Student: The target is a carboxymuconolactone decarboxylase family protein from an unclassified Bacteriovorax: MEFIDQFESHYNYDCNYMRKLAKDAPEAFKAFVDFLPMGQVGKSLPTDILWTAKIAAMLTEDCGACVQLNITMALEAGVNKNLVKNIIKAPENLEDRYKQIYQFAKAVAANQDGHLELQKEISKNYTAEQVAELSIAISSTRIYPTIKRALGEFKSCQLFDFSFS

The starting design is a 65-residue minibinder: NSLSLEEKKEVARILEVIVKEISELLIRIIEEKVPDPEERFELIVEVKFGRYMANMPLNAVINQN

Here is the predicted structure of the unmutated complex.
């Protein structure tokens, strides 16, 4: 499928797992494609907050290529480069508003102790609509590395250095 | 280039609607006119994936502070 090749070329991201889905289970691949808009929620959220949450959630997965894809997409969306670098390399240096979202998204995604307290804090600073969108955005990041592991396509997730260009 | 941020957001919202409507029309045409099930599947998936890709820059503008 030419559009898979175009996505792979544009993002420099191995899409062989999509090709396996499309070949081996076309109806399941259709459902996967129907899912993709779930990752595009967040219209009530500032872009930098949205991508802080998505990248933080992705960091709980052991998939460097998936993290790199989210870095590239965040920069393409106009998120400040230094913010994206700090999320990856120096989360202790994040401003309080980004650190709050970072800690929340990681705890929720990884089901870490303390996620209930972090949820209460988030609920004080964000509207119900914003919290609902965060819940979907955080959840949406996790399906890709899970599918790759299930298909035996996880080798494409190994990445040692991140690019911020 | 004199568009305000709010005017840019409004244009992006309009474009998002256009992308949605074109994508839905294309799917209806494919379902109606393409008899081969395998070809029909590939074309529909391509339209949906194209909509996903087209929405990324539009959502970036809409969410801009």
């Amino acid at each position: 499928m030419e559009f898979i090749d175009q996505f792979e070329s544009h993002y420099n991201y191995d899409c062989n797992y999509m090709r396996k889905l499309a070949k081996d289970a076309p109806e399941a691949f259709k459902a996967f494609v129907d899912f993709l808009p779930m990752g595009q929620v967040g219209k009530s959220l500032p872009t930098d907050i949205l991508w802080t949450a998505k990248i933080a959630a992705m960091l709980t997965e052991d998939c460097g290529a998936c993290v790199q894809l989210n870095i590239t997409m965040a920069l393409e969306a106009g998120v400040n480069k230094n913010l994206v670098k700090n999320i990856i390399k120096a989360p202790e240096n994040l401003e309080d508003r980004y650190k709050q979202i970072y800690q929340f998204a990681k705890a929720v995604a990884a089901n870490q102790d303390g996620h209930l307290e972090l949820q209460k804090e988030i609920s004080k600073n964000y509207t119900a609509e914003q919290v609902a969108e965060l819940s979907i955005a955080i959840s949406s990041t996790r399906i890709y590395p899970t599918i790759k592991r299930a298909l035996g396509e996880f080798k494409s997730c190994q990445l040692f250095d991140f690019s911020f260009s | 280039n004199s568009l305000s941020l709010e005017e840019k957001k409004e244009v992006a919202r309009i474009l998002e609607v256009i992308v949605k409507e074109i994508s839905e029309l294309l799917i209806r045409i494919i379902e109606e006119k393409v008899p081969d099930p395998e070809e029909r599947f590939e074309l529909i998936v391509e339209v949906k994936f194209g909509r996903y890709m087209a929405n990324m820059p539009l959502n970036a503008v809409i969410n801009q502070n």

Where do they meet?

Tutor: The binder's second helix lies along a largely helical surface, from target Phe3 and Phe7, past Leu36, to a loop running from Gln40 to Pro46. Its first helix reaches that loop through Glu16. All structures and effects here are computed, with each effect coming from a comparison of predicted interfaces. Every mutant is built on and judged against the reference, the best design so far.

Student: Is binder Met53 to Glu an upgrade over the starting reference?

Tutor: No, it's a predicted downgrade. Met53 rests against target Phe7, and the mutant has no reliable placement on the target. A charged carboxylate probably suits that aromatic neighbor poorly.

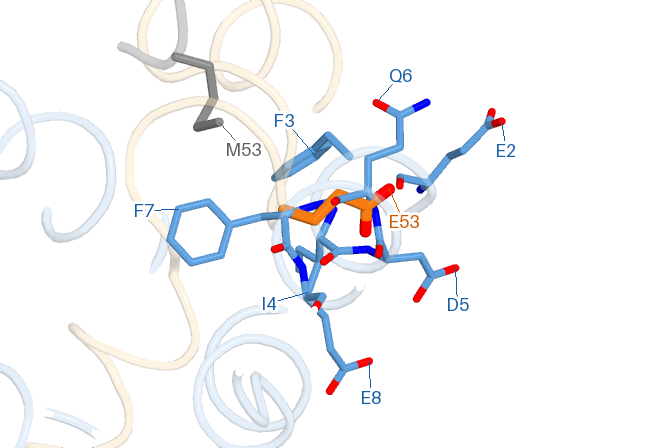
Met53 to Glu, overlaid on the earlier pose near target Phe3 and Phe7, with the old side chain gray, the new one orange and target residues blue. Only one of the repeated predictions is pictured each time, with dashes for its possible hydrogen bonds; only those that persist from model to model count as bonds in the text.

Student: Is it a worse binder after Glu16 to Leu and Asn65 to Asp?

Tutor: Yes, it's predicted to bind worse, and its position becomes uncertain. Glu16 forms a salt bridge with target Lys43, which leucine cannot do. Asn65, at the binder's tip, only grazes target Pro46, Thr47 and Asp48, where a new negative charge could also be unwelcome.

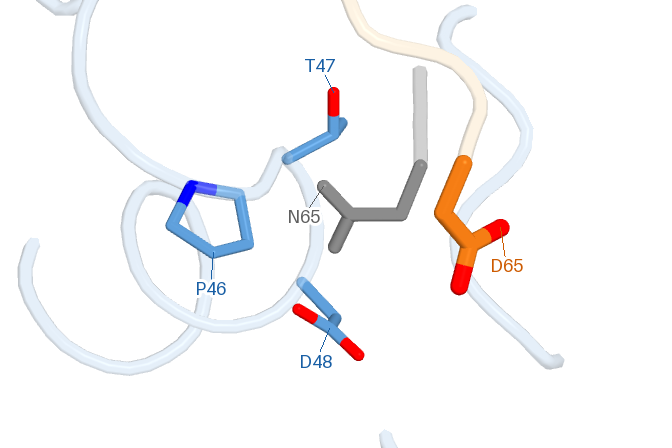
Asn65 to Asp beside target Pro46, Thr47 and Asp48.

Student: I'm deciding whether to order Val45 to Thr with Glu46 to Leu. Better or worse?

Tutor: Worse; predicted binding drops, with no dependable pose. Val45 sits against target Phe3 and Phe29, and Glu46 also meets Phe3. Threonine may bring an awkward hydroxyl into that greasy patch, but the swaps aren't separated.

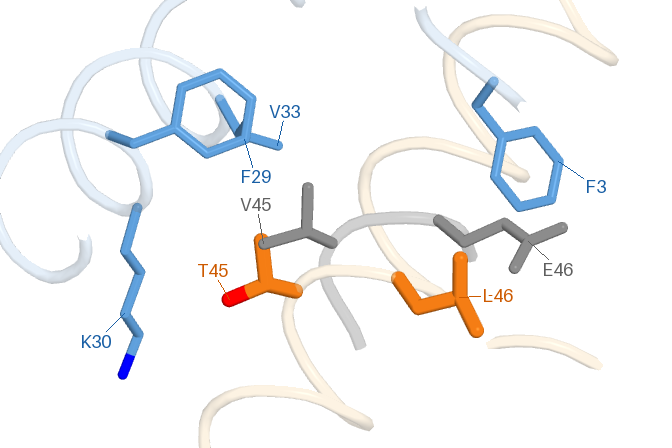
Val45 to Thr and Glu46 to Leu near target Phe3, Phe29 and Val33.

Student: What about Glu42 to Asp with Met56 to Ser? Worth it?

Tutor: Probably not; binding is predicted to fall, and the docking is unresolved. Glu42 only brushes target Met1, while Met56 reaches target Tyr11 and Met73. Small, polar serine plausibly leaves that space unfilled.

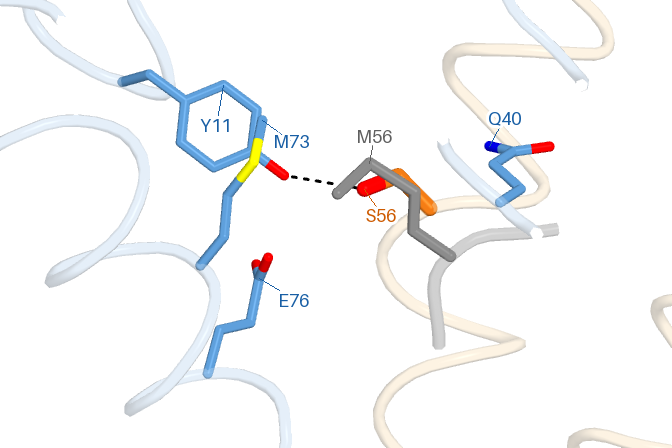
Met56 to Ser near target Tyr11, Gln40 and Met73.

Student: Would Val45 to Trp with Tyr52 to Thr improve our hit?

Tutor: No, it's a predicted setback, with no trustworthy arrangement. Tyr52 lies against target Leu36 and Gln40 and makes a backbone hydrogen bond with Gln40. Threonine would cover much less surface, and tryptophan might crowd Val45's spot by the target phenylalanines.

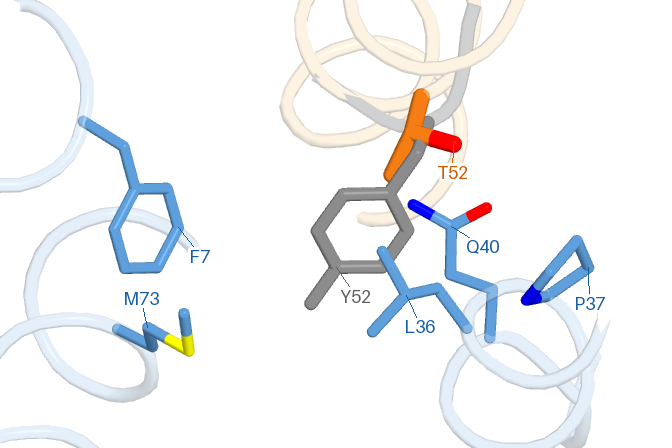
Tyr52 to Thr, overlaid on the earlier pose near target Leu36, Pro37 and Gln40.

Student: Would Glu42 to Gln with Met53 to Val be a step backward?

Tutor: Yes, modelled binding worsens and the pose is unclear. Glu42 is peripheral, so I suspect position 53. Valine is nonpolar but short and branched, and may not reach target Phe7. Taken with the glutamate mutant, this suggests both length and hydrophobicity matter.

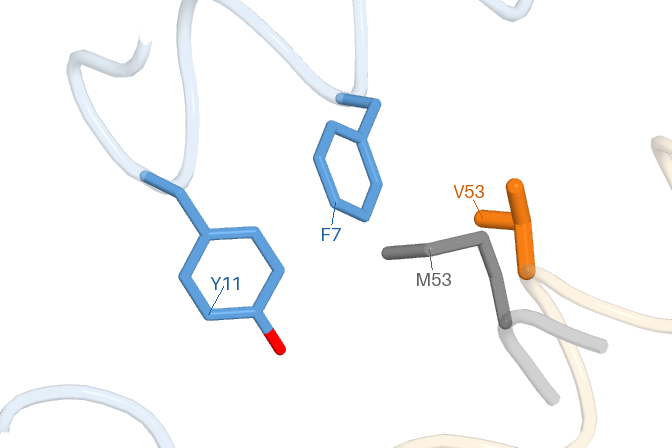
Met53 to Val beside target Phe7 and Tyr11.

Student: Is Phe49 to Leu with Asn63 to Ile an upgrade?

Tutor: No, a downgrade is predicted, without a settled complex. Phe49 nestles among target Phe3, Phe7, Met18 and Leu36, and leucine may underfill that hollow. Asn63 touches target Thr47 and makes a backbone hydrogen bond with it, while isoleucine's side chain has no polar group to offer.

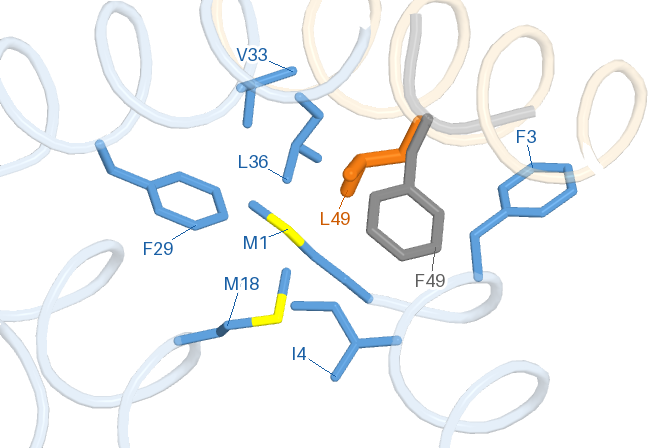
Phe49 to Leu among target Phe3, Met18, Phe29, Val33 and Leu36.

Student: Does it bind worse after Glu16 to Trp and Asn55 to Thr?

Tutor: Yes, that's the prediction, and no convincing pose emerges. Asn55 only skims target Gln40, whereas tryptophan removes the charge that pairs with target Lys43. Both mutants with a nonpolar residue at 16 point toward that salt bridge, though neither isolates it.

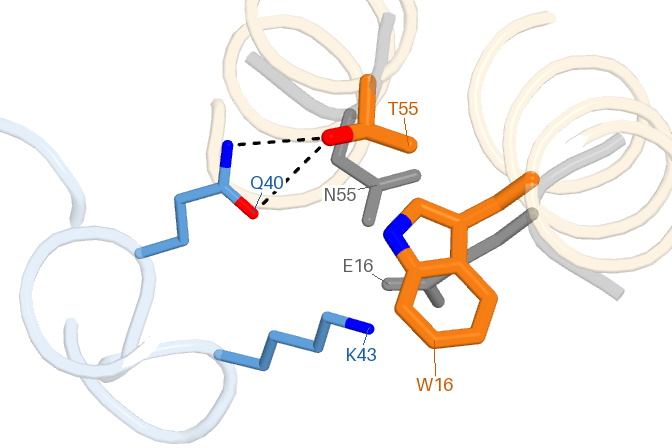
Glu16 to Trp and Asn55 to Thr near target Gln40 and Lys43.

Student: Suppose I order Lys48 to Arg with Ile62 to Met. Better or worse?

Tutor: Worse; expected binding drops and the placement is doubtful. Lys48 forms a salt bridge with target Asp34, and Ile62 has no lasting target contact. Arginine keeps the positive charge, so the contacts don't explain this one.

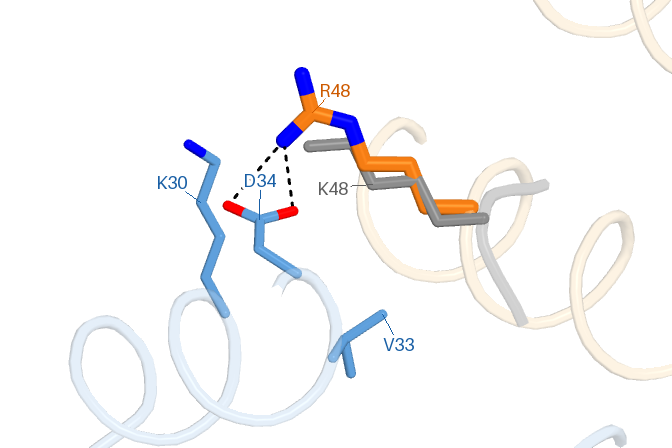
Lys48 to Arg near target Lys30, Val33 and Asp34.

Student: I'm thinking about Asn63 to Arg. Worth it?

Tutor: Probably, yes. A gain in binding is predicted, so this becomes the reference. Asparagine engages target Thr47, while arginine hydrogen-bonds to the backbone of target Gln40, Val41 and Gly42 and lies against Lys43, Thr47 and Leu50. Its long reach and guanidinium donors seem well matched to the loop's carbonyls. Binder Ile62 also picks up Lys43, though Met56 loses target Tyr11.

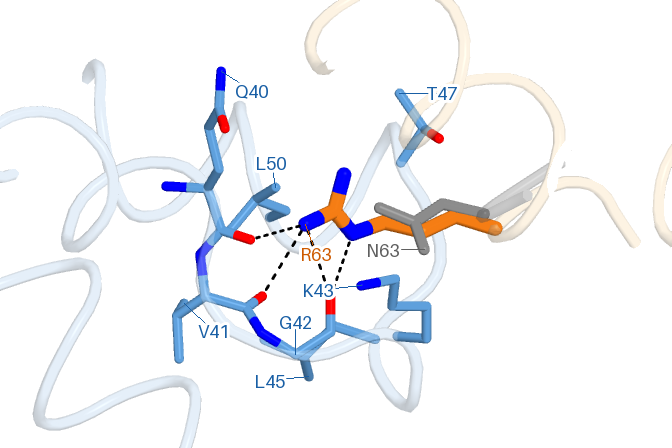
Asn63 to Arg beside target Gln40, Val41, Gly42, Lys43, Thr47 and Leu50.

Student: Would trading that reference for Glu46 to Lys with Asn59 to Gln improve our hit?

Tutor: No, it's predicted to be a lateral change, so the reference stays. Lysine touches target Phe3 as glutamate does, perhaps because both have a carbon stem. Gln59 merely grazes the target loop, much like Asn59, and Arg63 exchanges its backbone bond to target Gln40 for one to Leu45.

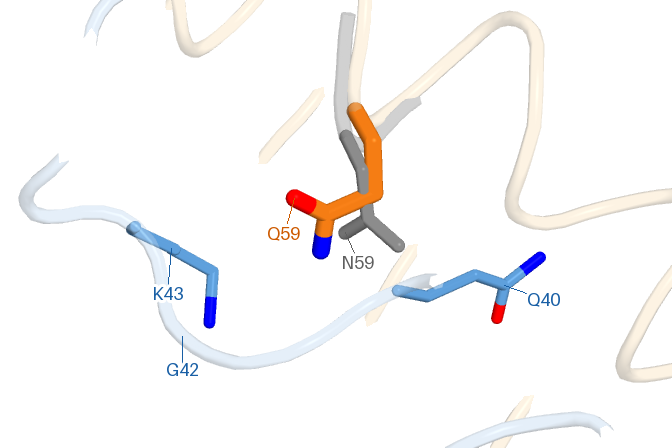
Asn59 to Gln near target Gln40, Gly42 and Lys43.

Student: Would Glu16 to Gln be a step backward?

Tutor: Yes, predicted binding worsens. The salt bridge with target Lys43 becomes a hydrogen bond, and a new contact between binder Met56 and target Gln40 doesn't compensate. This lone swap keeps the shape and removes the charge, so charge appears to matter, consistent with the leucine and tryptophan mutants.

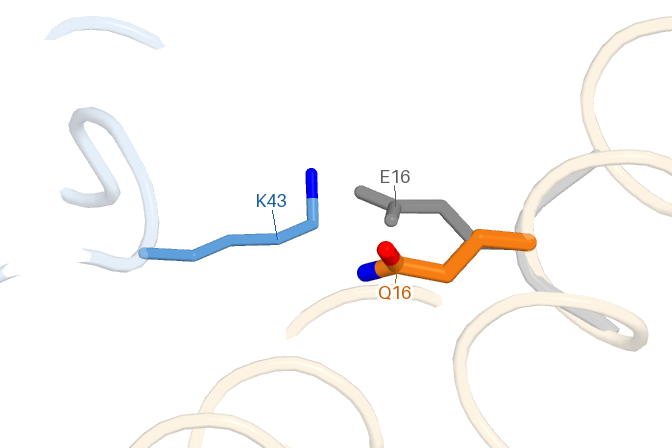
Glu16 to Gln beside target Lys43.

Student: Is Met56 to Leu with Asn59 to Asp an upgrade?

Tutor: Yes, a large predicted upgrade, and both swaps enter the reference. Position 56 moves from target Met73 to Gln40. Where Asn59 only brushes the loop, Asp59 rests against Gln40 and forms a salt bridge with target Lys43. That charge may also offset binder Arg63, now close to Lys43. Binder Tyr52 gives up Gln40, hydrogen bond included, for target Pro37, and Phe49 gains target Val33. The salt bridge is an appealing explanation, but neither swap can take sole credit.

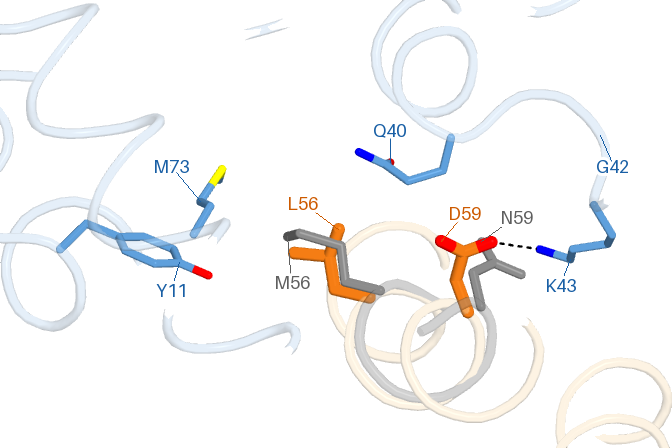
Asn59 to Asp and Met56 to Leu near target Tyr11, Gln40, Lys43 and Met73.

Student: Is it a worse binder after Glu46 to Ile and Lys48 to Met?

Tutor: Yes, it's modelled to bind worse, so neither is kept. Ile46 still touches target Phe3. Met48 lies against target Lys30, Val33 and Asp34, ending the like-charge encounter with Lys30 but also the salt bridge to Asp34. Binder Phe41 gains target Glu27 and Lys30, while Val45 loses Val33. The lost bridge may outweigh the added packing.

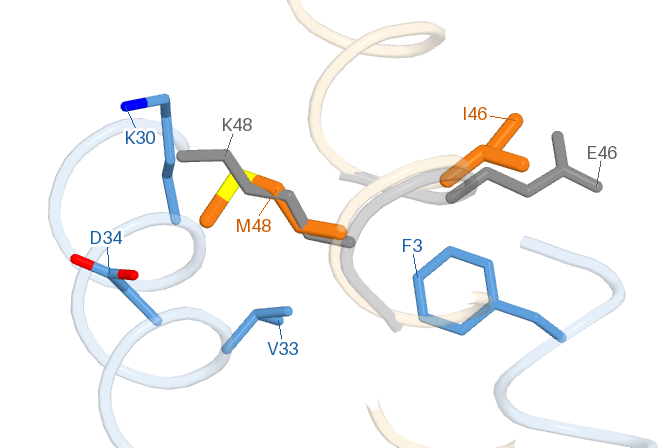
Lys48 to Met and Glu46 to Ile near target Phe3, Lys30, Val33 and Asp34.

Student: If I order Leu25 to Ala with Phe41 to Leu, is that better or worse?

Tutor: Better; predicted binding improves, and both are carried forward. Phe41 touches target Met1 and Pro26, whereas Leu41 settles against Pro26, Glu27 and Lys30, and binder Val45 loses target Phe3. The smaller side chain may fit that helix more comfortably. Position 25, in the binder's first helix, has no persistent target contact either way, but could act indirectly.

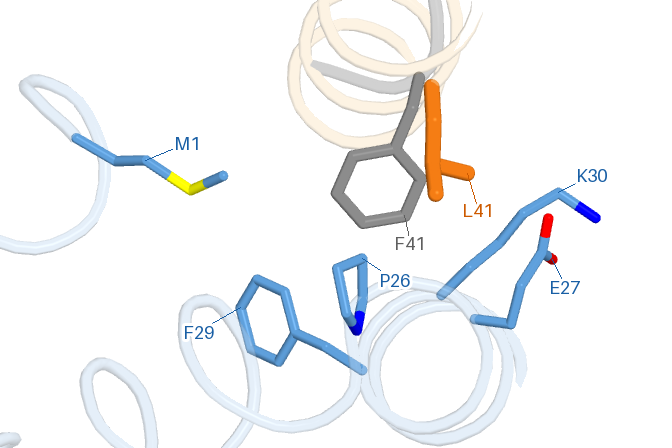
Phe41 to Leu near target Met1, Pro26, Glu27 and Lys30.

Student: How about Glu42 to Val with Ala60 to Asn? Worth it?

Tutor: Probably not; binding is expected to fall, and the reference stands. Val42 loses glutamate's contact with target Met1, while Asn60 meets target Ala77 as alanine does. Binder Glu46 shifts from Phe3 to Met1, and Phe49 gains Ile4 and Met18, but Met53 loses Tyr11 and Asp59 loses Gln40. Either swap might be nudging the helix out of place.

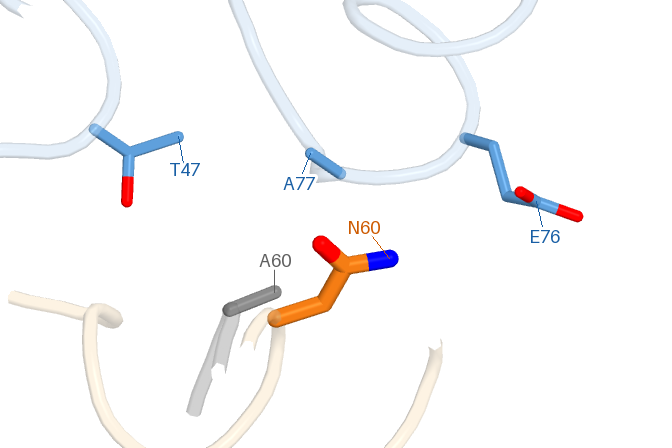
Ala60 to Asn near target Thr47, Glu76 and Ala77.

Student: Which design comes out best overall?

Tutor: The one with Leu25 to Ala, Phe41 to Leu, Met56 to Leu, Asn59 to Asp and Asn63 to Arg. It has a confidently modelled interface and is predicted to bind far better than the start: NSLSLEEKKEVARILEVIVKEISEALIRIIEEKVPDPEERLELIVEVKFGRYMANLPLDAVIRQN

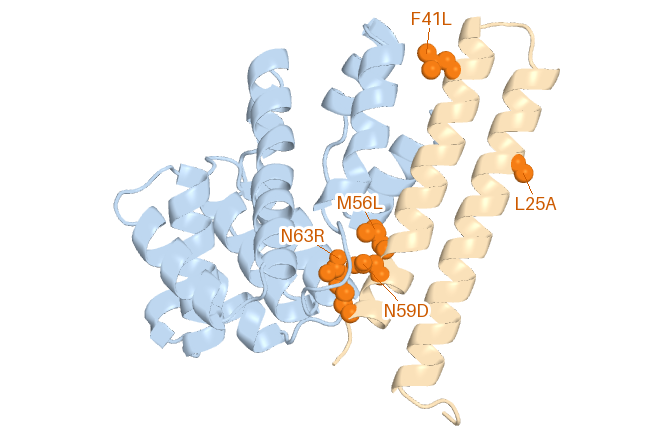
The whole final complex, with the target pale blue, the binder pale orange and side chains that differ from the start as orange spheres.

Student: So what does this target want from a binder?

Tutor: The predictions favor a nonpolar stripe with well-placed charges beside it. Binder Val45, Phe49, Tyr52 and Met53 cover the patch formed by target Phe3, Phe7, Tyr11, Phe29, Val33, Leu36 and Pro37. Leucines suit 41, by target Pro26, and 56, by Gln40, and alanine suffices at 60. The target loop favors acids at binder 16 and 59 facing Lys43, and arginine at 63 bonding to its backbone. Lys48 supplies a partner for target Asp34.

The predictions argue against neutralizing 16 or 48, shrinking the aromatics at 49 and 52, changing the size or polarity of Val45, or putting a short or charged residue at 53. The evidence is most direct for 16, 53 and 63, since the other positions change only in pairs.